Interviewer: The target is a class II aldolase/adducin N-terminal domain-containing protein from Agaricomycetes.

Target sequence: MPSLPFTLTAGVRTSDKVYIAPSGVQKERIQPTHIFVLPYPQSLTPDNDRRFLRRPTATLKESACTPLFWNAFDLRSAGSCIHTHSQNAVLATLLWTGPVFKISHQMIKGVRIGGTGQALSYLDTLEVPIIENTPNEEDLKDSMAEAMIKYPAAAGVLVRCHGVYVWGNDWEKAKTQTECLDYLFEIAVKMKLAGLPVLQGENAVTA

Starting nanobody, numbered sequentially: EVQLVESGGGVVQPGGSLRLSCVASRIAVRDTIMAWYRQTPGNQRDWLATILKSGDAAYADSVKGRFTVSRDNAKNTVYLQMNSLRPEDTALYYCRDNTREYWGQGTLVTVSS

A model of the two together, with the target as the first chain:
């Protein structure tokens, strides 16, 4: 029973459609009638508007994460992208002050290369790029895309003091990958606070 | 409004080469993340290559080593140099402005003996 205590916002893509959760509705209260449906692919209009096959009501808005979900669809052929404000992800972005989070841990084998490829080996190092937050989430589109291109093996992108975007081949794989990454953020944070080395091989204890 | 016009498609024998061009208007390609995709009937558009604002490029595994993306900022044009072409490269090729999520109309490449 995955119980992230806050908003879990997701986009799901089929061959010709995208399904986007509304903003401002608690996860457990989202009904099928609240889901936005969009054609895929599509070009934005000159006014940067999206076309919709279905809009729930004039009072609901699609998730502000929509342009970031579109990066996962376009750049990884992902079937789903998930955004969460996990405390573990936020803390990781505060303790890793540079542009990338790194960990060496046996559980990294639960993460797919590029989010959609082969599983990582436990001897590998998991890298998740960290991009800087902006006041409006849609303004992260280009920096997220650049990070995804520079880190082709990454299965997610962290946003400084904000959260994480994680994608996968479909909803279930994206969700499992989010849980795996969340575990890794948690253990990495705990190890760093305890003064344990995060990047060395398994069983190595130094400094 | 943004326009992306692809050209350079045509018929070529296996092993041959083509260079596709994408001329942009109303945007500067140096300030934009630009990409190439291709599509065969009944399938999704497949990502092939991206050129970042920095000029750094990335490629899909299926084309790495055979295709090269580049740009000429003075001509406001992005290129896709395609070498060692194979019949499975036959497709409609699209230029894309990733930032504004805008697609060109496409240019057809046919690789056949």
């Amino acid at each position: 029973m995955p119980s992230l205590p806050f908003t879990l916002t997701a986009g799901v893509r089929t061959s010709d459609k995208v399904y986007i959760a509304p903003s401002g509705v608690q996860k457990e209260r989202i009904q099928p009638t609240h889901i936005f449906v969009l054609p895929y692919p599509q070009s934005l209009t000159p006014d940067n508007d999206r076309r919709f096959l279905r809009r729930p009501t004039a009072t609901l808005k699609e998730s502000a994460c929509t342009p970031l979900f579109w990066n996962a669809f376009d750049l990884r052929s992902a079937g789903s992208c998930i955004h969460t404000h996990s405390q573990n992800a936020v803390l990781a972005t505060l303790l890793w002050t540079g542009p990338v989070f790194k960990i060496s841990h046996q559980m990294i084998k639960g993460v797919r290369i590029g989010g959609t490829g082969q599983a990582l080996s436990y001897l590998d190092t998991l890298e998740v790029p960290i991009i800087e937050n902006t006041p409006n989430e849609e303004d992260l589109k280009d920096s997220m895309a650049e990070a995804m291109i520079k880190y082709p093996a990454a299965a997610g992108v962290l946003v400084r003091c904000h959260g994480v975007y994680v994608w996968g081949n479909d909803w279930e794989k994206a969700k499992t990958q989010t849980e795996c990454l969340d575990y890794l953020f948690e253990i990495a944070v705990k190890m760093k606070l305890a003064g344990l080395p995060v990047l060395q091989g398994e069983n190595a204890v130094t400094a | 409004e943004v326009q992306l016009v692809e050209s350079g498609g045509g018929v070529v024998q296996p092993g041959g080469s083509l260079r596709l061009s994408c001329v942009a208007s109303r945007i500067a390609v140096r300030d934009t993340i630009m990409a190439w995709y291709r599509q065969t009937p009944g399938n999704q558009r497949d990502w092939l290559a991206t050129i970042l604002k920095s000029g750094d490029a990335a490629y899909a595994d299926s084309v790495k080593g055979r295709f090269t993306v580049s740009r000429d900022n003075a001509k406001n044009t992005v290129y896709l140099q395609m070498n060692s072409l194979r019949p499975e490269d036959t497709a409609l090729y699209y230029c894309r402005d990733n930032t504004r999520e805008y697609w060109g109309q496409g240019t057809l490449v046919t690789v056949s003996s």

Designer: All structures and binding outcomes here are computed predictions, not laboratory measurements.

Interviewer: How do I33R and L52R affect predicted binding?

Designer: Negatively, and strongly so. Ile33 in CDR1 and Leu52 in CDR2 lie against a target helix, together covering Asp142, Glu146, Ile149 and Lys150. With two arginines, no reliable pose emerges. Long, charged side chains may fit this patch poorly.

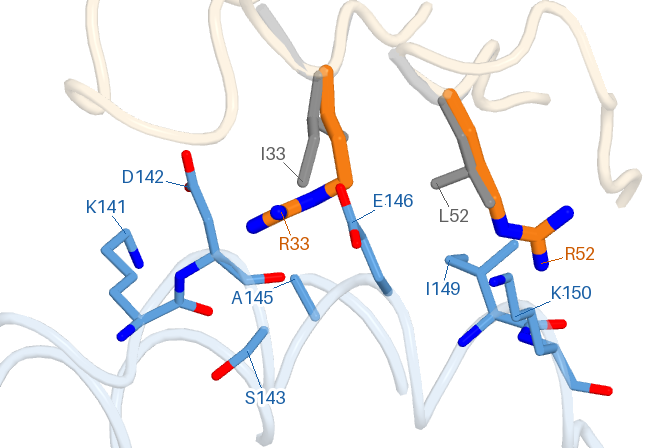
I33R and L52R overlaid on the earlier pose near Asp142, Glu146 and Ile149, with old side chains gray, new ones orange and target residues blue. Here and below, any dashes link polar atoms that lie close in one sampled model; only those that persist from model to model count as bonds in the text.

Interviewer: Is the I33V, R96K variant predicted to bind worse than the starting design?

Designer: Yes, far worse, with no dependable pose. Valine shortens Ile33, and lysine may not reproduce the salt bridge from CDR3's Arg96 to the target's Asp74.

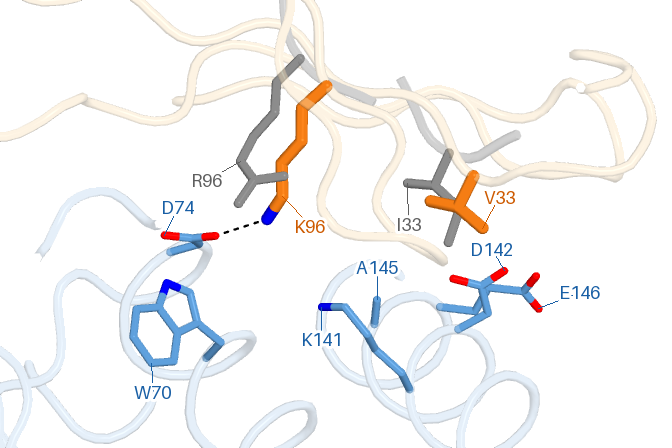
I33V and R96K near the target's Asp74, Asp142 and Glu146.

Interviewer: Would L52V with Y102Q be expected to bind less well?

Designer: Yes, much less well. The shorter Val52 loses the target's Lys150. In CDR3, Tyr102 only grazes the target's Ser43 and Leu44, whereas glutamine hydrogen-bonds to Asn48. But the nanobody shifts, and its Tyr37 loses a hydrogen bond to the target's Asp74 backbone.

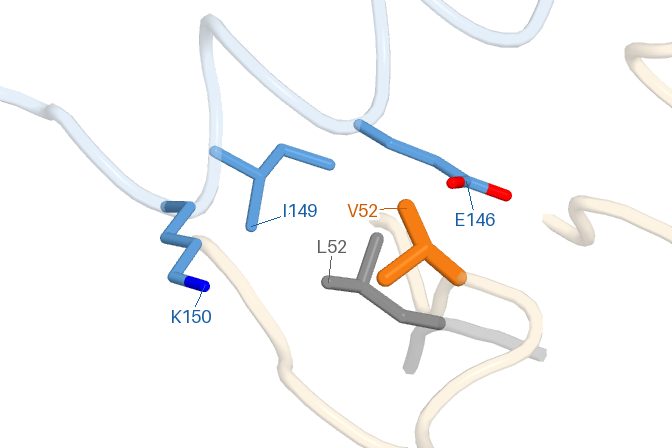
L52V beside the target's Glu146, Ile149 and Lys150.

Interviewer: Is predicted binding enhanced by R100E and E101D in CDR3?

Designer: No, greatly diminished, and the pose is uncertain. Arg100 hardly contacts the target, but Glu101 forms salt bridges with its Arg50 and Lys141 and a backbone hydrogen bond with Leu44. Aspartate may be too short to bridge both charges.

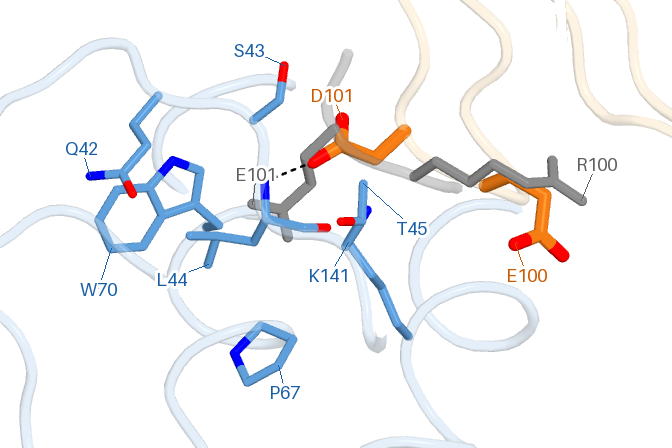
R100E and E101D near the target's Leu44, Trp70 and Lys141.

Interviewer: Do L52M and E101H increase, decrease or preserve predicted binding?

Designer: They decrease it sharply, leaving no trustworthy pose. Methionine keeps position 52 hydrophobic, but histidine removes the negative charge facing the target's Arg50 and Lys141, plausibly the larger cost.

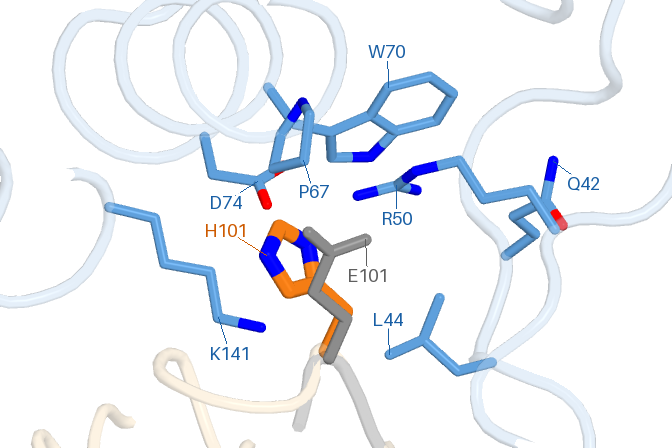
E101H near the target's Leu44, Arg50 and Lys141.

Interviewer: What's the predicted effect of K53R with T99N?

Designer: Strongly negative. Both positions hold the target's Asp142, CDR2's Lys53 by a salt bridge and CDR3's Thr99 by a hydrogen bond. The replacements offer similar chemistry yet yield no convincing pose, suggesting that shape matters too.

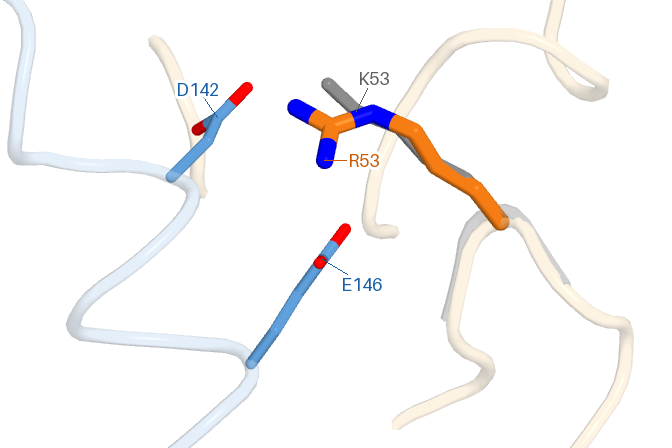
K53R overlaid on the earlier pose beside the target's Asp142 and Glu146.

Interviewer: Is the R30S, N98H variant worse in the predictions?

Designer: No, it is better, and becomes the best design so far. In CDR3, Asn98 merely brushes the target. Histidine hydrogen-bonds to the target's Asn71 and rests against Leu75, Lys141 and Ala145, its ring apparently filling spare room. CDR1's position 30 makes no lasting contact either way, so His98 is the likelier contributor, though the changes come together.

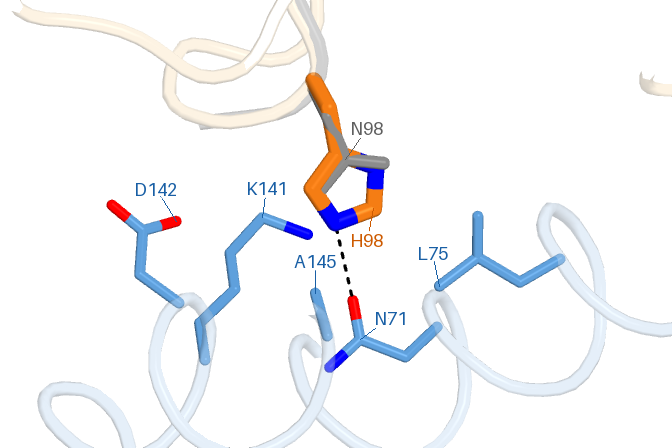
N98H among the target's Asn71, Leu75, Lys141 and Ala145.

Interviewer: Keeping both, would adding K53N and R96A weaken predicted binding?

Designer: Yes, severely, and no reliable pose remains. Neutral side chains cannot keep the salt bridges from Lys53 to the target's Asp142 and from Arg96 to its Asp74.

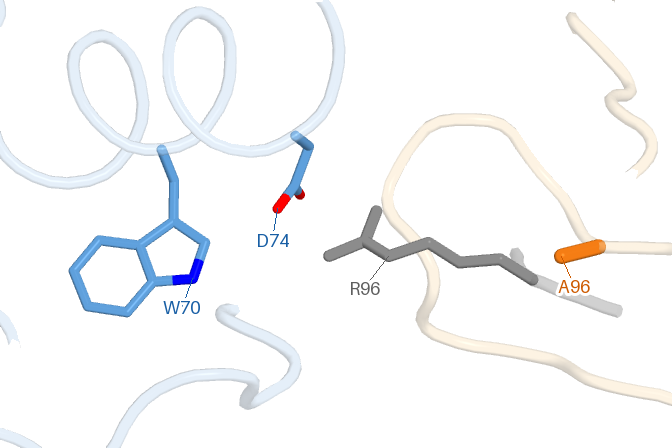
R96A near the target's Trp70 and Asp74.

Interviewer: Do E101W and Y102L enhance predicted binding?

Designer: No, it falls steeply. Trp101 spreads over the target's Gln42, Pro67 and Trp70 but gives up both salt bridges. In the best design so far, Tyr102 leans on the target's Leu44 and hydrogen-bonds to the Thr45 backbone, while leucine holds nothing steadily. Bulk seems a poor substitute for these polar links.

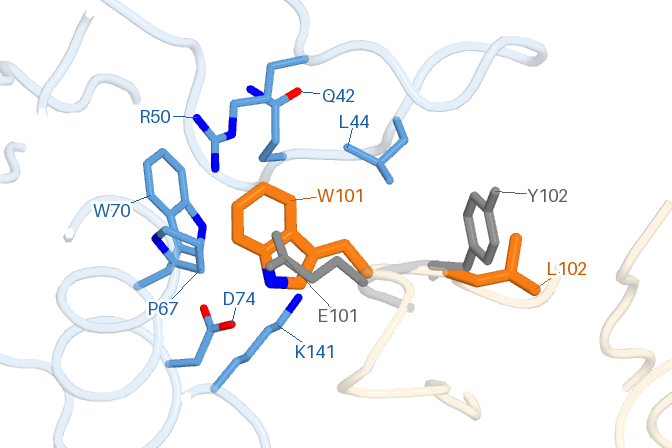
E101W and Y102L near the target's Leu44, Arg50, Trp70 and Lys141.

Interviewer: How would you classify predicted binding with T99Q and R100N?

Designer: Greatly decreased. Gln99 makes a backbone hydrogen bond to the target's Lys141 but abandons Asp142, which the binder's Ile33 also loses. Position 100 stays peripheral, so the loosened grip on Asp142 is the likelier cause.

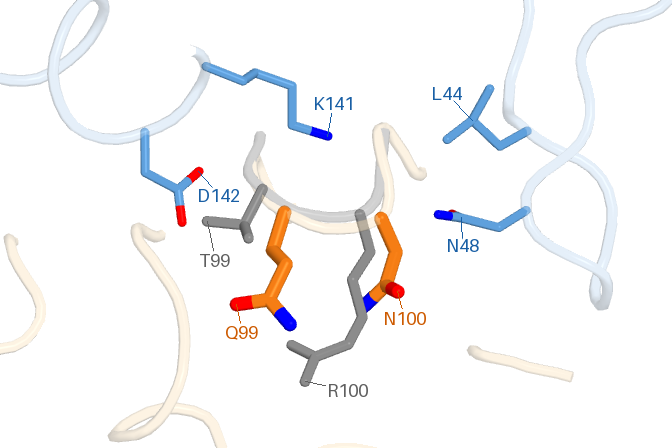
T99Q and R100N near the target's Leu44, Lys141 and Asp142.

Interviewer: What effect are I33R and Y102D predicted to have?

Designer: A very negative one. Arg33 gains a salt bridge to the target's Asp142 and a hydrogen bond to Asn71, but Asp102 lets go of Leu44 and Thr45. The nanobody moves, breaking hydrogen bonds from its framework Tyr37 and Gln44 to the target's Asp74 and Arg13.

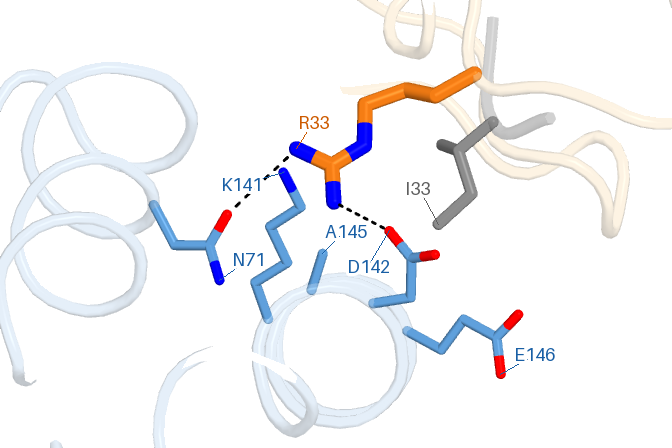
I33R near the target's Asn71 and Asp142.

Interviewer: Is I33H with T99R predicted to be worse than the best design so far?

Designer: Yes, far worse. His33 hydrogen-bonds to the target's Asp142 backbone, and Arg99 forms salt bridges with Asp139 and Asp142. However, the binder's Glu101 and Tyr37 lose their hydrogen bonds to the target's backbone, perhaps because the larger residues disturb the fit.

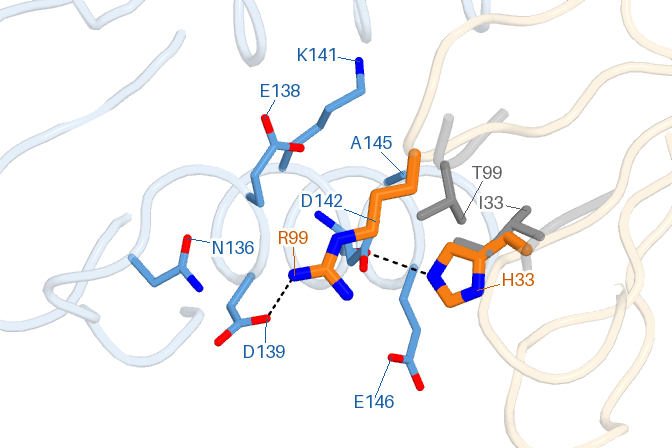
I33H and T99R near the target's Asp139, Asp142 and Glu146.

Interviewer: Would L52K with T99K be expected to bind less well?

Designer: Yes, much less well, without a settled pose. Lysines might seem suited to the target's Glu146 and Asp142, but they replace Leu52's hydrophobic packing and Thr99's short hydrogen-bonding side chain.

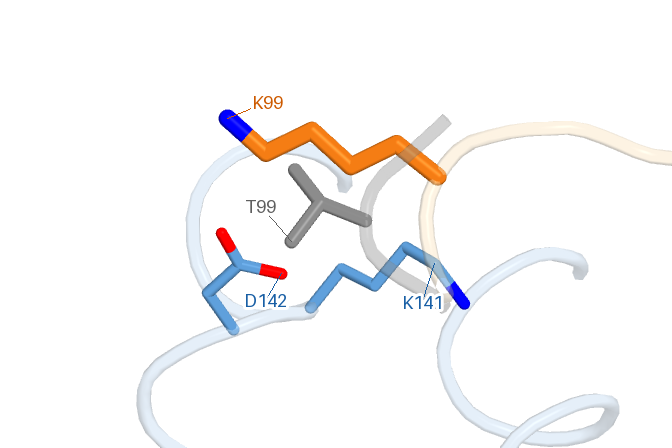
T99K overlaid on the earlier pose beside the target's Lys141 and Asp142.

Interviewer: Is predicted binding enhanced by R96P and Y102F?

Designer: No, heavily diminished, and the pose is unclear. Proline removes the salt bridge to the target's Asp74 and may distort the base of CDR3. Phenylalanine only drops a hydroxyl, but its own effect cannot be separated out.

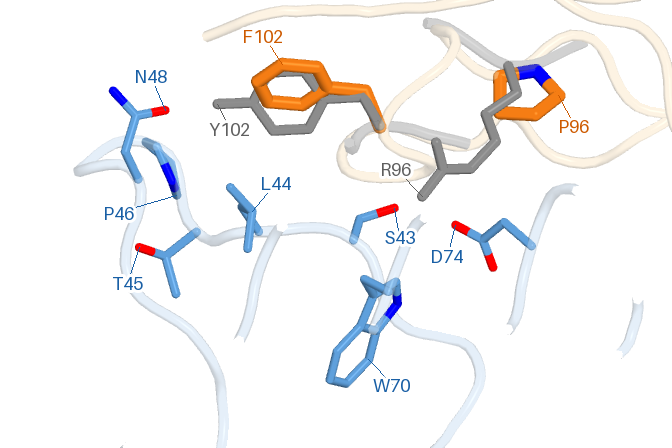
R96P and Y102F overlaid on the earlier pose near the target's Leu44, Thr45 and Asp74.

Interviewer: With T99F and Y102D, is predicted binding up, down or unchanged?

Designer: Far down, with no credible pose. Phenylalanine's side chain cannot hydrogen-bond to the target's Asp142, and aspartate lacks a ring to lay against its Leu44.

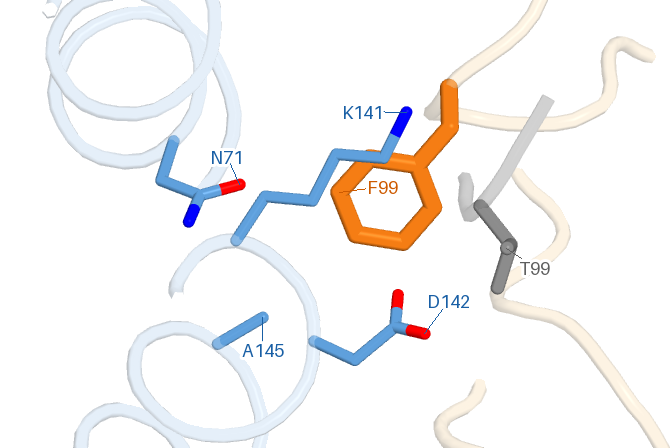
T99F near the target's Lys141 and Asp142.

Interviewer: What's the predicted effect of D31K and A58G?

Designer: Positive, making this the best design so far. CDR1's position 31 has no stable target contact before or after, and CDR2's position 58 still just skims the target's Ile149. The framework's Trp47 gains packing against the target's Leu75, but the changed residues' own contacts don't explain the improvement.

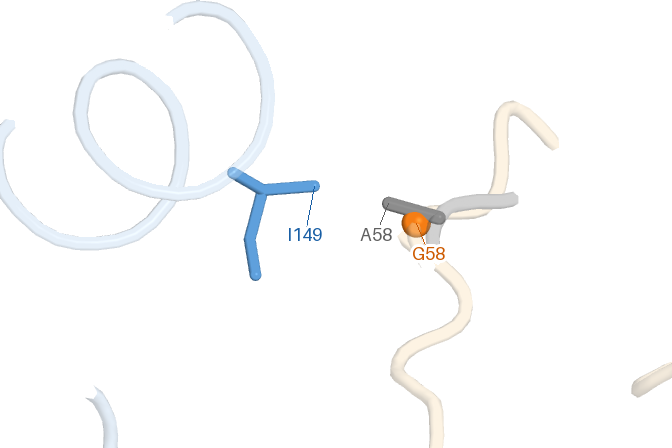
A58G beside the target's Ile149.

Interviewer: With those carried forward, do H98R and Y102T worsen predicted binding?

Designer: Yes, greatly. Arg98 keeps the hydrogen bond to the target's Asn71 but loses the packing on Ala145, and Thr102 releases Leu44 and Thr45. The binder's Thr99 also loses the target's Asp142. One or both rings may help seat CDR3.

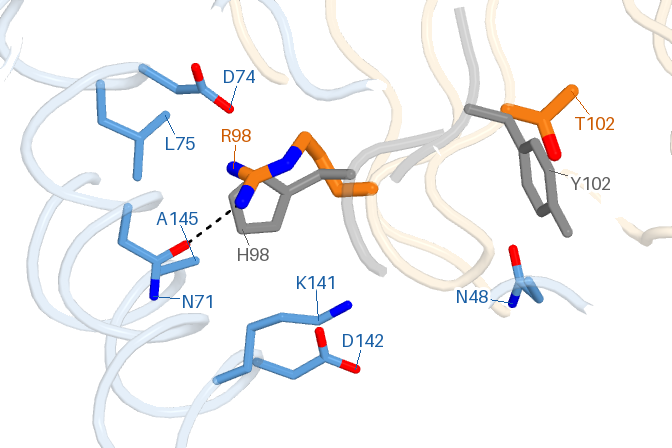
H98R and Y102T near the target's Asn48, Asn71 and Ala145.

Interviewer: Would L52R with Y102N bind less well in the predictions?

Designer: Yes, far less well. Arg52 still meets the target's Glu146 but loses Ile149, as does the binder's Trp47. Asn102 gives up the target's Leu44 and Thr45, scarcely reaching Ser43. Both polar replacements thus shed hydrophobic contact.

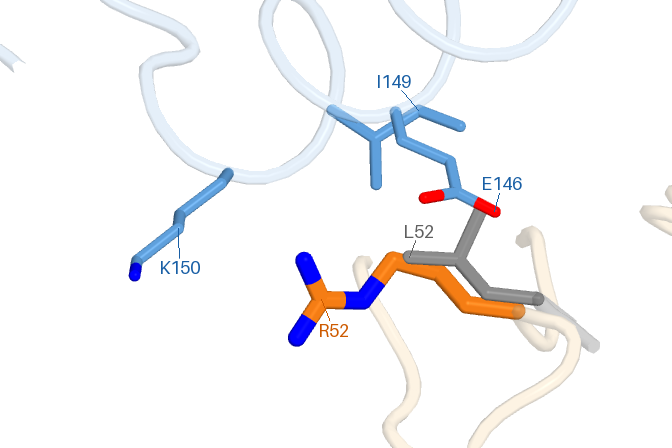
L52R near the target's Glu146, Ile149 and Lys150.

Interviewer: Which design is best overall?

Designer: The one carrying R30S, D31K, A58G and N98H. It is predicted to bind far better than the start, with a confidently modelled interface.

Final sequence: EVQLVESGGGVVQPGGSLRLSCVASRIAVSKTIMAWYRQTPGNQRDWLATILKSGDAGYADSVKGRFTVSRDNAKNTVYLQMNSLRPEDTALYYCRDHTREYWGQGTLVTVSS

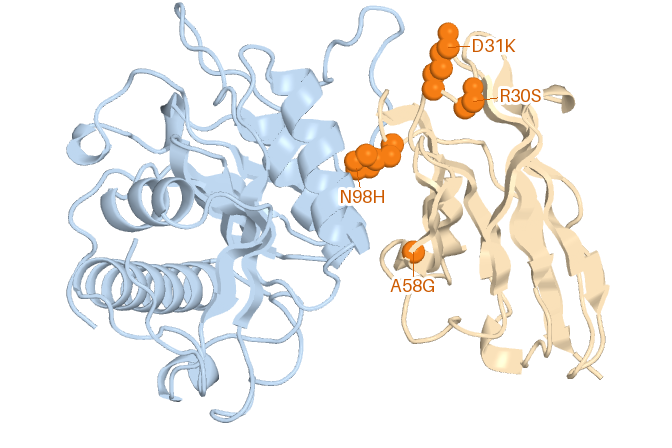
The final complex, with the target pale blue, the binder pale orange and side chains differing from the start as orange spheres.

Interviewer: What does this target want from a binder?

Designer: The predictions favor precisely placed charges: binder Glu101 for the target's Arg50 and Lys141, Arg96 for Asp74, and Lys53, helped by the small, polar Thr99, for Asp142. They favor His98 against the target's Asn71 and Ala145, and Tyr102 along its Leu44 and Thr45. Hydrophobic Ile33, Trp47 and Leu52 cover the target's helical surface, while framework Tyr37, Gln44 and Trp103 supply hydrogen bonds.

Changes are paired throughout, so individual preferences remain inferences. Still, the predictions argue against removing those charges, enlarging position 99, putting long basic residues at 33 or 52, or trading away Tyr102's ring. They favor strengthening a loose contact while preserving the established ones.